# Substitutions in a minibinder against a PepSY domain-containing protein

The starting design was an 80-residue minibinder modelled against a PepSY domain-containing protein from Alphaproteobacteria. All structures and outcomes below were computed, and none was tested by experiment.

Target sequence: MASTPRAVRFGNGSATVDAATIAEGLGMSASDVQPLMRSGELTSRCEVGQDQDAGLTRLTFFLRSRRFRIVVDSSGRILRRSTIDFGERPLPPSLRA

Starting design: MTVEELKKLKPLKSFKLRSGEYVFVFEKSEKSIEIIIVDKDGNVYIYDIPKSKIKGDAIEDFKDGEVHSQNPDDAKLIKR

Computed backbone of the complex, before any changes:
Amino acid sequence: MASTPRAVRFGNGSATVDAATIAEGLGMSASDVQPLMRSGELTSRCEVGQDQDAGLTRLTFFLRSRRFRIVVDSSGRILRRSTIDFGERPLPPSLRA
Amino acid sequence: MTVEELKKLKPLKSFKLRSGEYVFVFEKSEKSIEIIIVDKDGNVYIYDIPKSKIKGDAIEDFKDGEVHSQNPDDAKLIKR
Repeated sequence: MASTPRAVRFGNGSATVDAATIAEGLGMSASDVQPLMRSGELTSRCEVGQDQDAGLTRLTFFLRSRRFRIVVDSSGRILRRSTIDFGERPLPPSLRA
Repeated sequence: MTVEELKKLKPLKSFKLRSGEYVFVFEKSEKSIEIIIVDKDGNVYIYDIPKSKIKGDAIEDFKDGEVHSQNPDDAKLIKR
């Protein structure tokens, strides 16, 4: 059975995500990911599932009005992914996470 | 525009977030959807989004509480 490279790796209390995965999700060049994260224009959030979501981790990447989100299991396999571009309008604060 | 008015318009999807916002999804055209969000203070946010700008189950991801938040700075980047 062909194996799929894992896009997310866990260690030292953190999650590490390939820049290529983030770039593909946001529709940008992988070489732009680190500069945009360093400048604070590209932000990220890591959420660890509780109770019924135990063993799941949700990673959200946000650039301007575009949101890329993945849900991964404990082995780093992507179970769900989505991208949405909200346009030029600001989002309510609770939805930017 | 109120939550009760929006419910009467028969949205494709509607749900309430744990933080108190209502989210309504309407088909605007064959190529676009309209998302209307009413926060707990009654502010209305309207987004007309081309279907080409939506990939995967992004609308289902509006639901609050599926994943408990922990630390906003934990995602690290590895350039390969």

The binder's fourth strand and the loop after it lay along target residues 82 to 92, with binder Y47, I49 and I54 covering a nonpolar patch formed by target I84, F86 and L91. The loop continued across the target's strands, past R67, R69 and V48. The binder's fifth strand then paired with the backbone of target A15 and V17.

## 1. Positions 49 and 61

The first variant changed I to M at position 49 and D to Y at position 61. I49 had rested against target I84 and F86, while D61 had touched target R69 and hydrogen-bonded to S82. The pair was disfavored by the calculation, and the starting design remained the working design. No reliable pose emerged, so the loss could not be traced to either substitution.

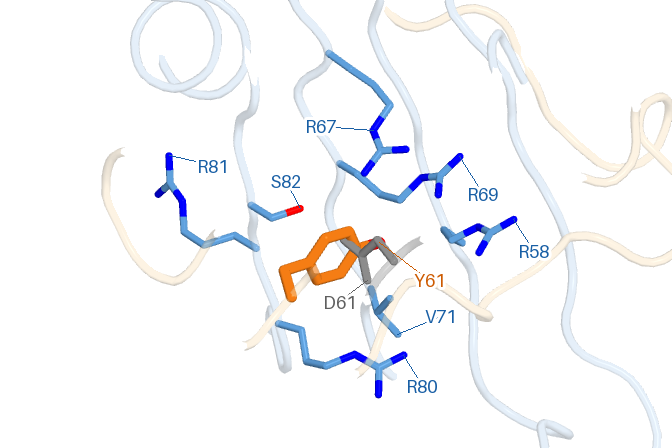
D to Y at position 61, with the variant laid onto the earlier pose, showing the old side chain in gray, the new one in orange and target residues including R67, R69 and S82 in blue. Dashes in these pictures mark polar contacts in a single prediction; only those that persist from model to model count as bonds in the text.

## 2. Position 53

K was changed to W at position 53, a loop residue that touched target D85 and shared a backbone hydrogen bond with it. The substitution was predicted to be harmless but offered no advantage and was not kept. W53 preserved these contacts and also reached target G87. The position probably contributed mainly through its backbone.

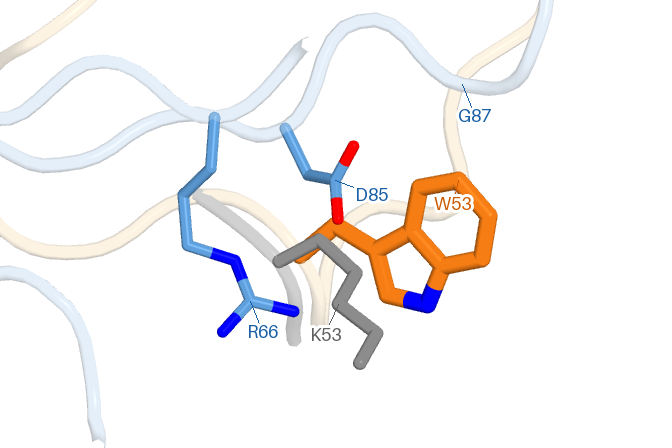
K to W at position 53, near target R66, D85 and G87.

## 3. Position 49

This variant changed I to R at position 49, where the isoleucine lay against target I84 and F86. It was predicted to destabilize the complex severely and was dropped. The binder could no longer be placed with confidence. A charged group is costly to bury among nonpolar side chains, which may explain the result.

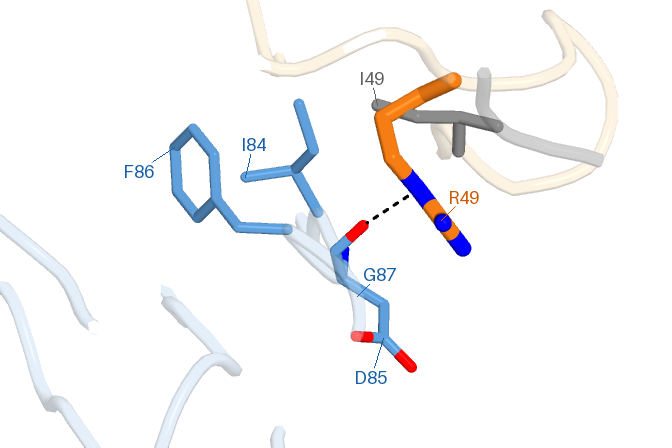
I to R at position 49, near target I84, D85 and F86.

## 4. Positions 68 and 73

H to Y at position 68 was combined with D to N at position 73. H68 had only grazed target E47 and V48, and D73 had no consistent partner. The variant was predicted to boost binding and became the working design.

Y68 lay against target E47, V48, G49, D53, R58 and V71 and hydrogen-bonded to D53, whereas N73 merely brushed target G13. Elsewhere, binder K55 gained contact with target T83, and binder R80 with target D18. The larger, hydroxyl-bearing ring was the likelier source of the gain, although neither substitution was tested alone.

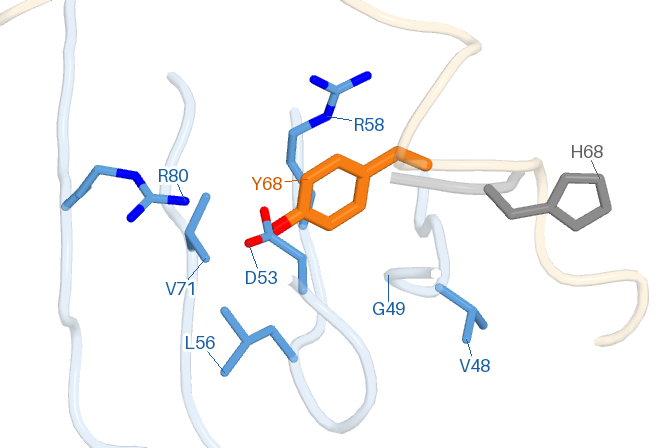
H to Y at position 68, near target V48, G49, D53, R58 and V71.

## 5. Position 67

V was changed to F at position 67. The valine had touched target D53 and formed a backbone hydrogen bond with target Q50. The substitution was strongly favored by the calculation and was carried forward.

F67 settled among target E47, G49, D53, L56, T57, R58 and V71, largely the site that Y68 had occupied. Binder E66 took over the backbone bond to target Q50, and binder Y68 now paired with the backbone of target V48. The phenyl ring probably suited this site because it could cover both nonpolar side chains and the aliphatic stems of charged ones.

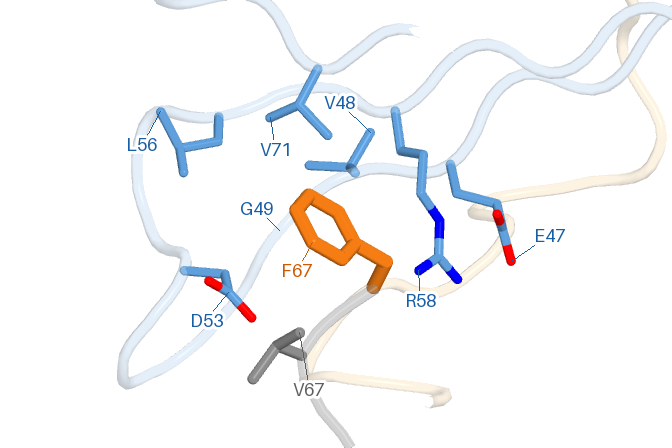
V to F at position 67, with the old binder laid onto the new pose, near target E47, G49, L56, R58 and V71.

## 6. Positions 62 and 77

The next variant changed F to V at position 62 and L to H at position 77. F62 had contacted target F86, and L77 had leaned on target helix residues V33, Q34 and M37. The pair was computed to be highly unfavorable and was discarded.

V62 only skimmed target R67, R69 and L95. H77 left the helix for target T16 and the V17 backbone, and binder K76 lost its backbone bond to target A15. Both substitutions gave up nonpolar contact, so either could have been responsible.

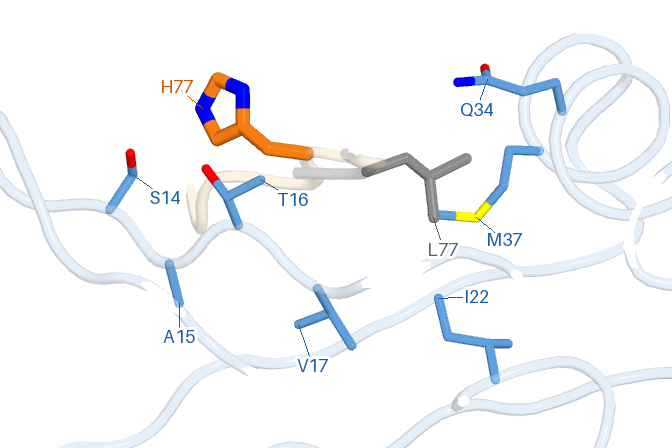
L to H at position 77, near target T16, V17, Q34 and M37.

## 7. Position 68

Y was changed to E at position 68, where the tyrosine bonded to the backbone of target V48 and lay against Q50. This was predicted to diminish binding sharply, and Y68 was retained. E68 kept both interactions, so the contacts did not explain the loss. Removing the ring or adding charge near target E47 may have contributed.

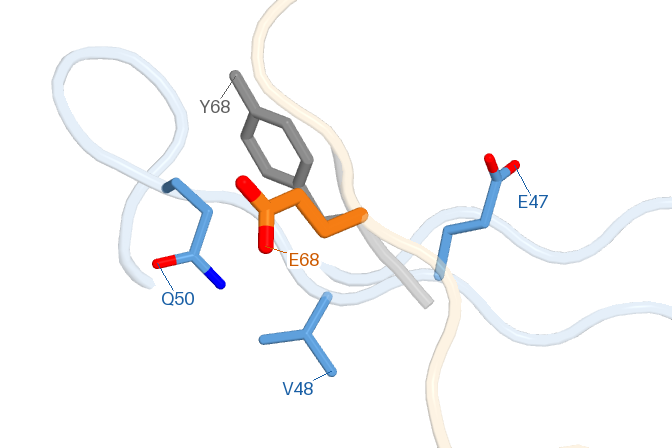
Y to E at position 68, near target E47, V48 and Q50.

## 8. Position 61

This variant changed D to L at position 61. The aspartate had hydrogen-bonded to target S82 and met target R69 through packing and a backbone hydrogen bond. The substitution was predicted to be very harmful and was not adopted.

L61 touched target R69 and S82 and made a backbone hydrogen bond to R67, but the bond to S82 was gone. Farther away, binder Y47 lost its hydrogen bond to target P90. A site lined by arginines and a serine probably suited a small carboxylate better than a hydrocarbon, consistent with the earlier variant containing Y61.

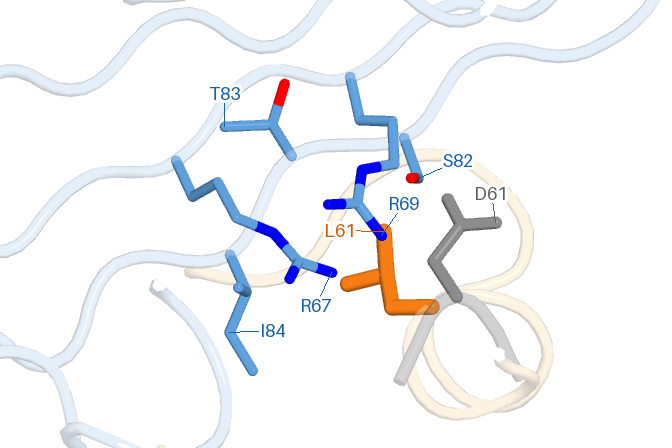
D to L at position 61, near target R67, R69 and S82.

## 9. Position 74

D was changed to K at position 74, a loop residue with no lasting target contact in the working design. The charge reversal was computed to be neutral, and D74 stayed. K74 made only glancing contact with target S14, A15 and C46, suggesting that the position was too peripheral for its charge to matter.

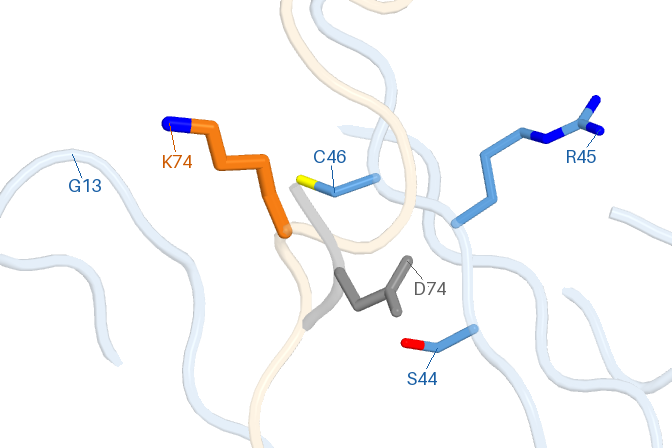
D to K at position 74, near target G13, R45 and C46.

## 10. Position 68

Y was changed to K at position 68, again replacing the ring that lay beside target V48 and Q50. The calculation strongly disfavored the variant, leaving the working design unchanged. K68 held the same backbone bond and packing as the tyrosine. Since both charges fared poorly, loss of the neutral aromatic side chain was a more plausible cause than repulsion from a particular target residue.

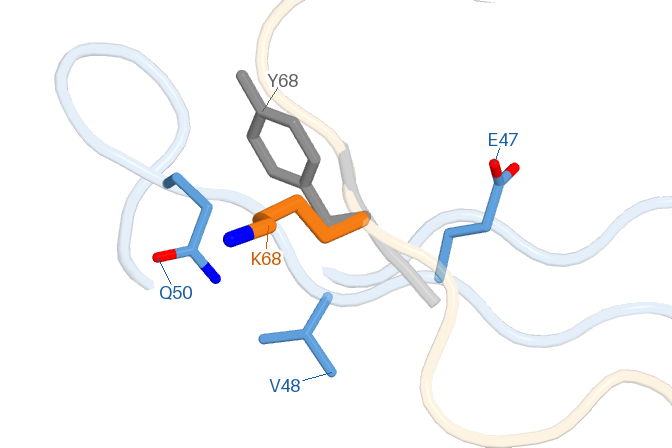
Y to K at position 68, near target E47, V48 and Q50.

## 11. Positions 57 and 66

D to F at position 57 was paired with E to N at position 66. D57 had scarcely reached target R81 and S82. E66 had made backbone hydrogen bonds with target Q50 and D53 and lain along D51 to D53, close to the negative charge of D51. The variant was predicted to destabilize the complex and was set aside.

F57 met target R80. N66 kept the backbone bonds, added a hydrogen bond to target D53 and removed the like-charge pairing, but lost contact with D51 and Q52. These mixed changes gave no clear cause.

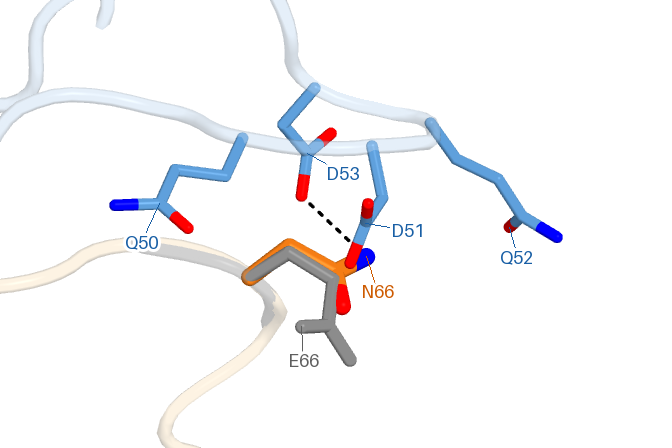
E to N at position 66, near target Q50, D51, Q52 and D53.

## 12. Positions 45 and 66

This variant changed Y to R at position 45 and E to Q at position 66. Y45 had rested on target P92, and E66 on the target loop from Q50 to D53. It was predicted to diminish binding greatly and was rejected.

Q66 preserved most of the loop contacts, but R45 found no stable partner and the pose shifted. Binder Y47 lost its hold on target P90 and L91. Removing an aromatic ring from this proline-rich segment was the likelier cause, though it was not isolated.

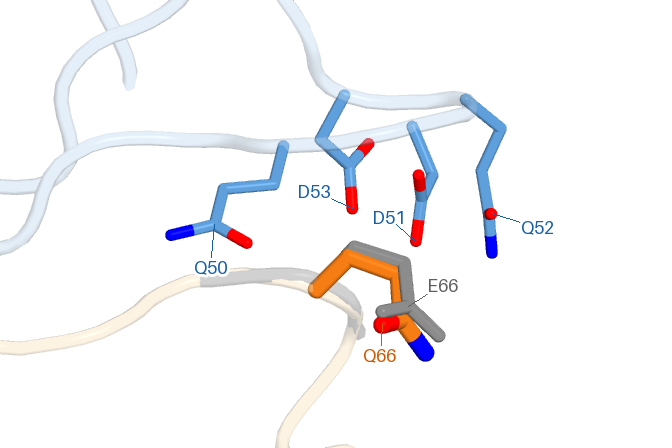
E to Q at position 66, near target Q50, D51, Q52 and D53.

## 13. Positions 58 and 64

A to F at position 58 accompanied D to K at position 64. A58 had touched target I84 and made a backbone hydrogen bond to R67, and D64 had made one to target R58. The combination was computed to be very unfavorable and was not kept. No dependable pose was obtained. Crowding at position 58 and repulsion between binder K64 and target R58 were both possible explanations.

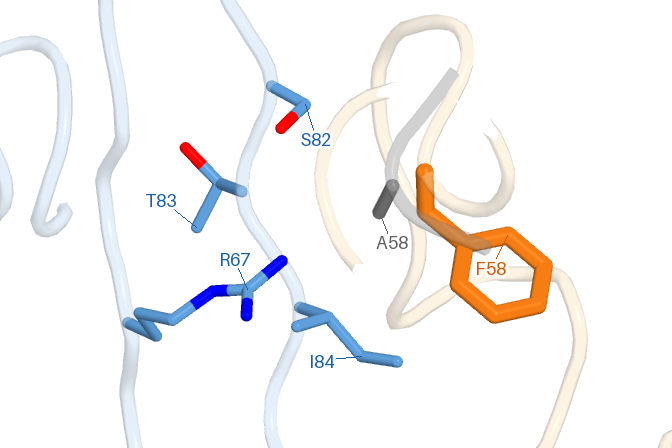
A to F at position 58, near target R67, S82, T83 and I84.

## 14. Positions 69 and 78

S was changed to A at position 69, and I to V at position 78. S69 had lightly touched target R45 to E47, while I78 had contacted target R9 and T16 and paired with the V17 backbone. The variant was predicted to leave binding about the same and was not carried forward. A69 remained marginal, and V78 lost the packing but kept the backbone bond, which may have been the more important interaction.

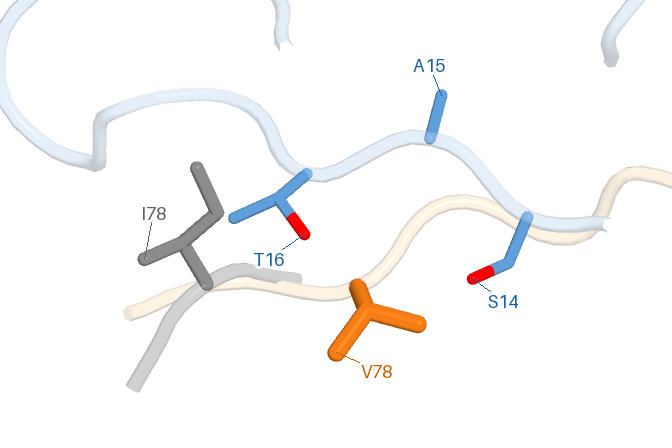
I to V at position 78, with the old binder laid onto the new pose, near target S14, A15 and T16.

## 15. Positions 45 and 64

Y to W at position 45 was combined with D to E at position 64. Y45 had contacted target P92, and D64 had formed a backbone hydrogen bond to target R58. The pair was predicted to stabilize the complex, and both substitutions entered the working design.

W45 spread across target L91, P92 and P93, while E64 kept the bond to R58. Binder D61 gained a salt bridge with target R67, and binder I78 a backbone bond with target A19. Proline rings pack well on aromatic faces, so the broader indole plausibly helped, but its effect could not be separated from that of E64.

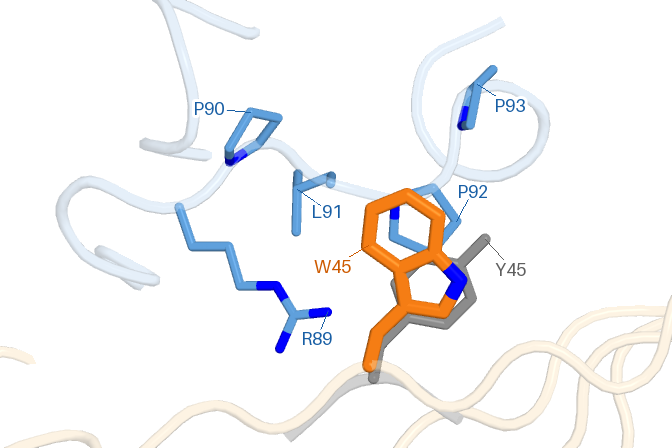
Y to W at position 45, near target L91, P92 and P93.

## 16. Position 67

F was changed to M at position 67, replacing the ring seated among target E47, G49, L56, R58, V71 and their neighbors. The substitution was predicted to be highly harmful, and F67 was retained. M67 made only a backbone hydrogen bond with target Q50, which binder E66 lost, and binder Y68 returned to target E47, V48 and G49. The loop thus resembled its arrangement with V67, suggesting that the better fit depended on an aromatic ring at position 67.

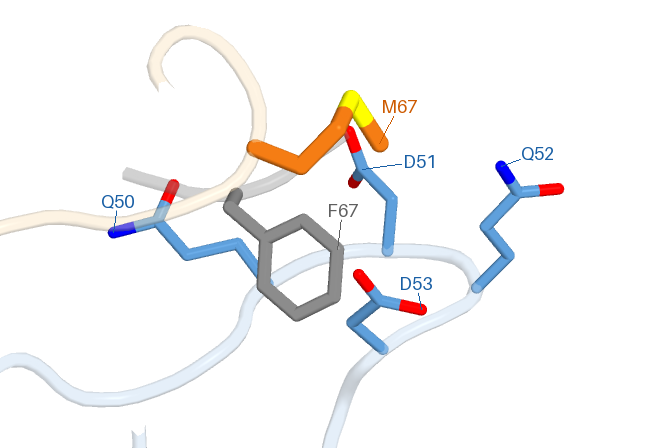
F to M at position 67, with the old binder laid onto the new pose, near target Q50, D51, Q52 and D53.

## 17. Position 77

L was changed to F at position 77, where the leucine nestled against target A19, V33, Q34 and M37. The calculation was indifferent to the substitution, and L77 stayed. F77 only brushed target A15, T16 and V17. The contacts did not explain why leaving the helix cost so little.

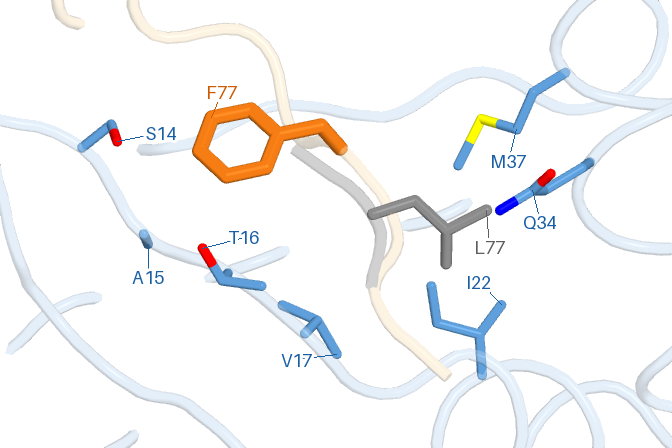
L to F at position 77, near target A15, T16, V17, Q34 and M37.

## The best design and what the target wants

Variant 15 was the best design overall and was strongly favored over the start by the calculation, with a confidently predicted interface. It differed from the start by W45, E64, F67, Y68 and N73.

Final design: MTVEELKKLKPLKSFKLRSGEYVFVFEKSEKSIEIIIVDKDGNVWIYDIPKSKIKGDAIEDFKEGEFYSQNPNDAKLIKR

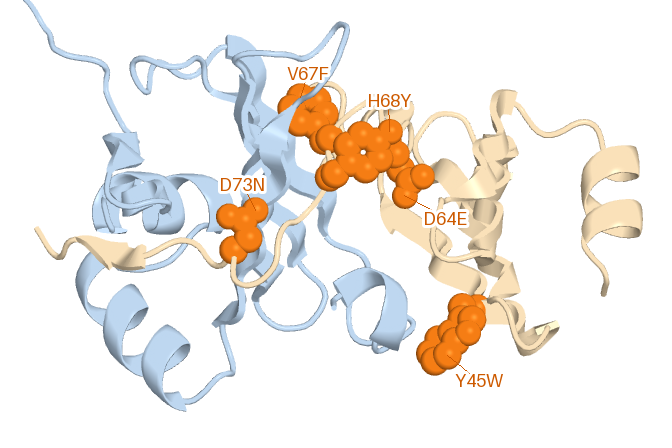
The whole final complex, with the target in pale blue, the binder in pale orange and the side chains that differ from the start as orange spheres.

The predictions favored aromatic residues at three binder positions: F67 in the site around target G49, L56, R58 and V71, Y68 beside it, and probably W45 over target L91 to P93. They also favored a small acid at binder position 61, next to target R67, R69 and S82, and a nonpolar isoleucine at position 49 against target I84 and F86. Backbone hydrogen bonds from binder positions 53, 55, 66, 68, 76 and 78 tied these sites together, and the side chains tried at 53, 69, 74 and 78 made little difference.

The predictions argued against arginine at binder position 49, either charge at 68, leucine at 61, and valine or methionine at 67. Less certainly, because they were tested only in pairs, they also argued against arginine at 45, a bulky residue at 58, a small one at 62, lysine at 64 and histidine at 77, where leucine and phenylalanine were both tolerated.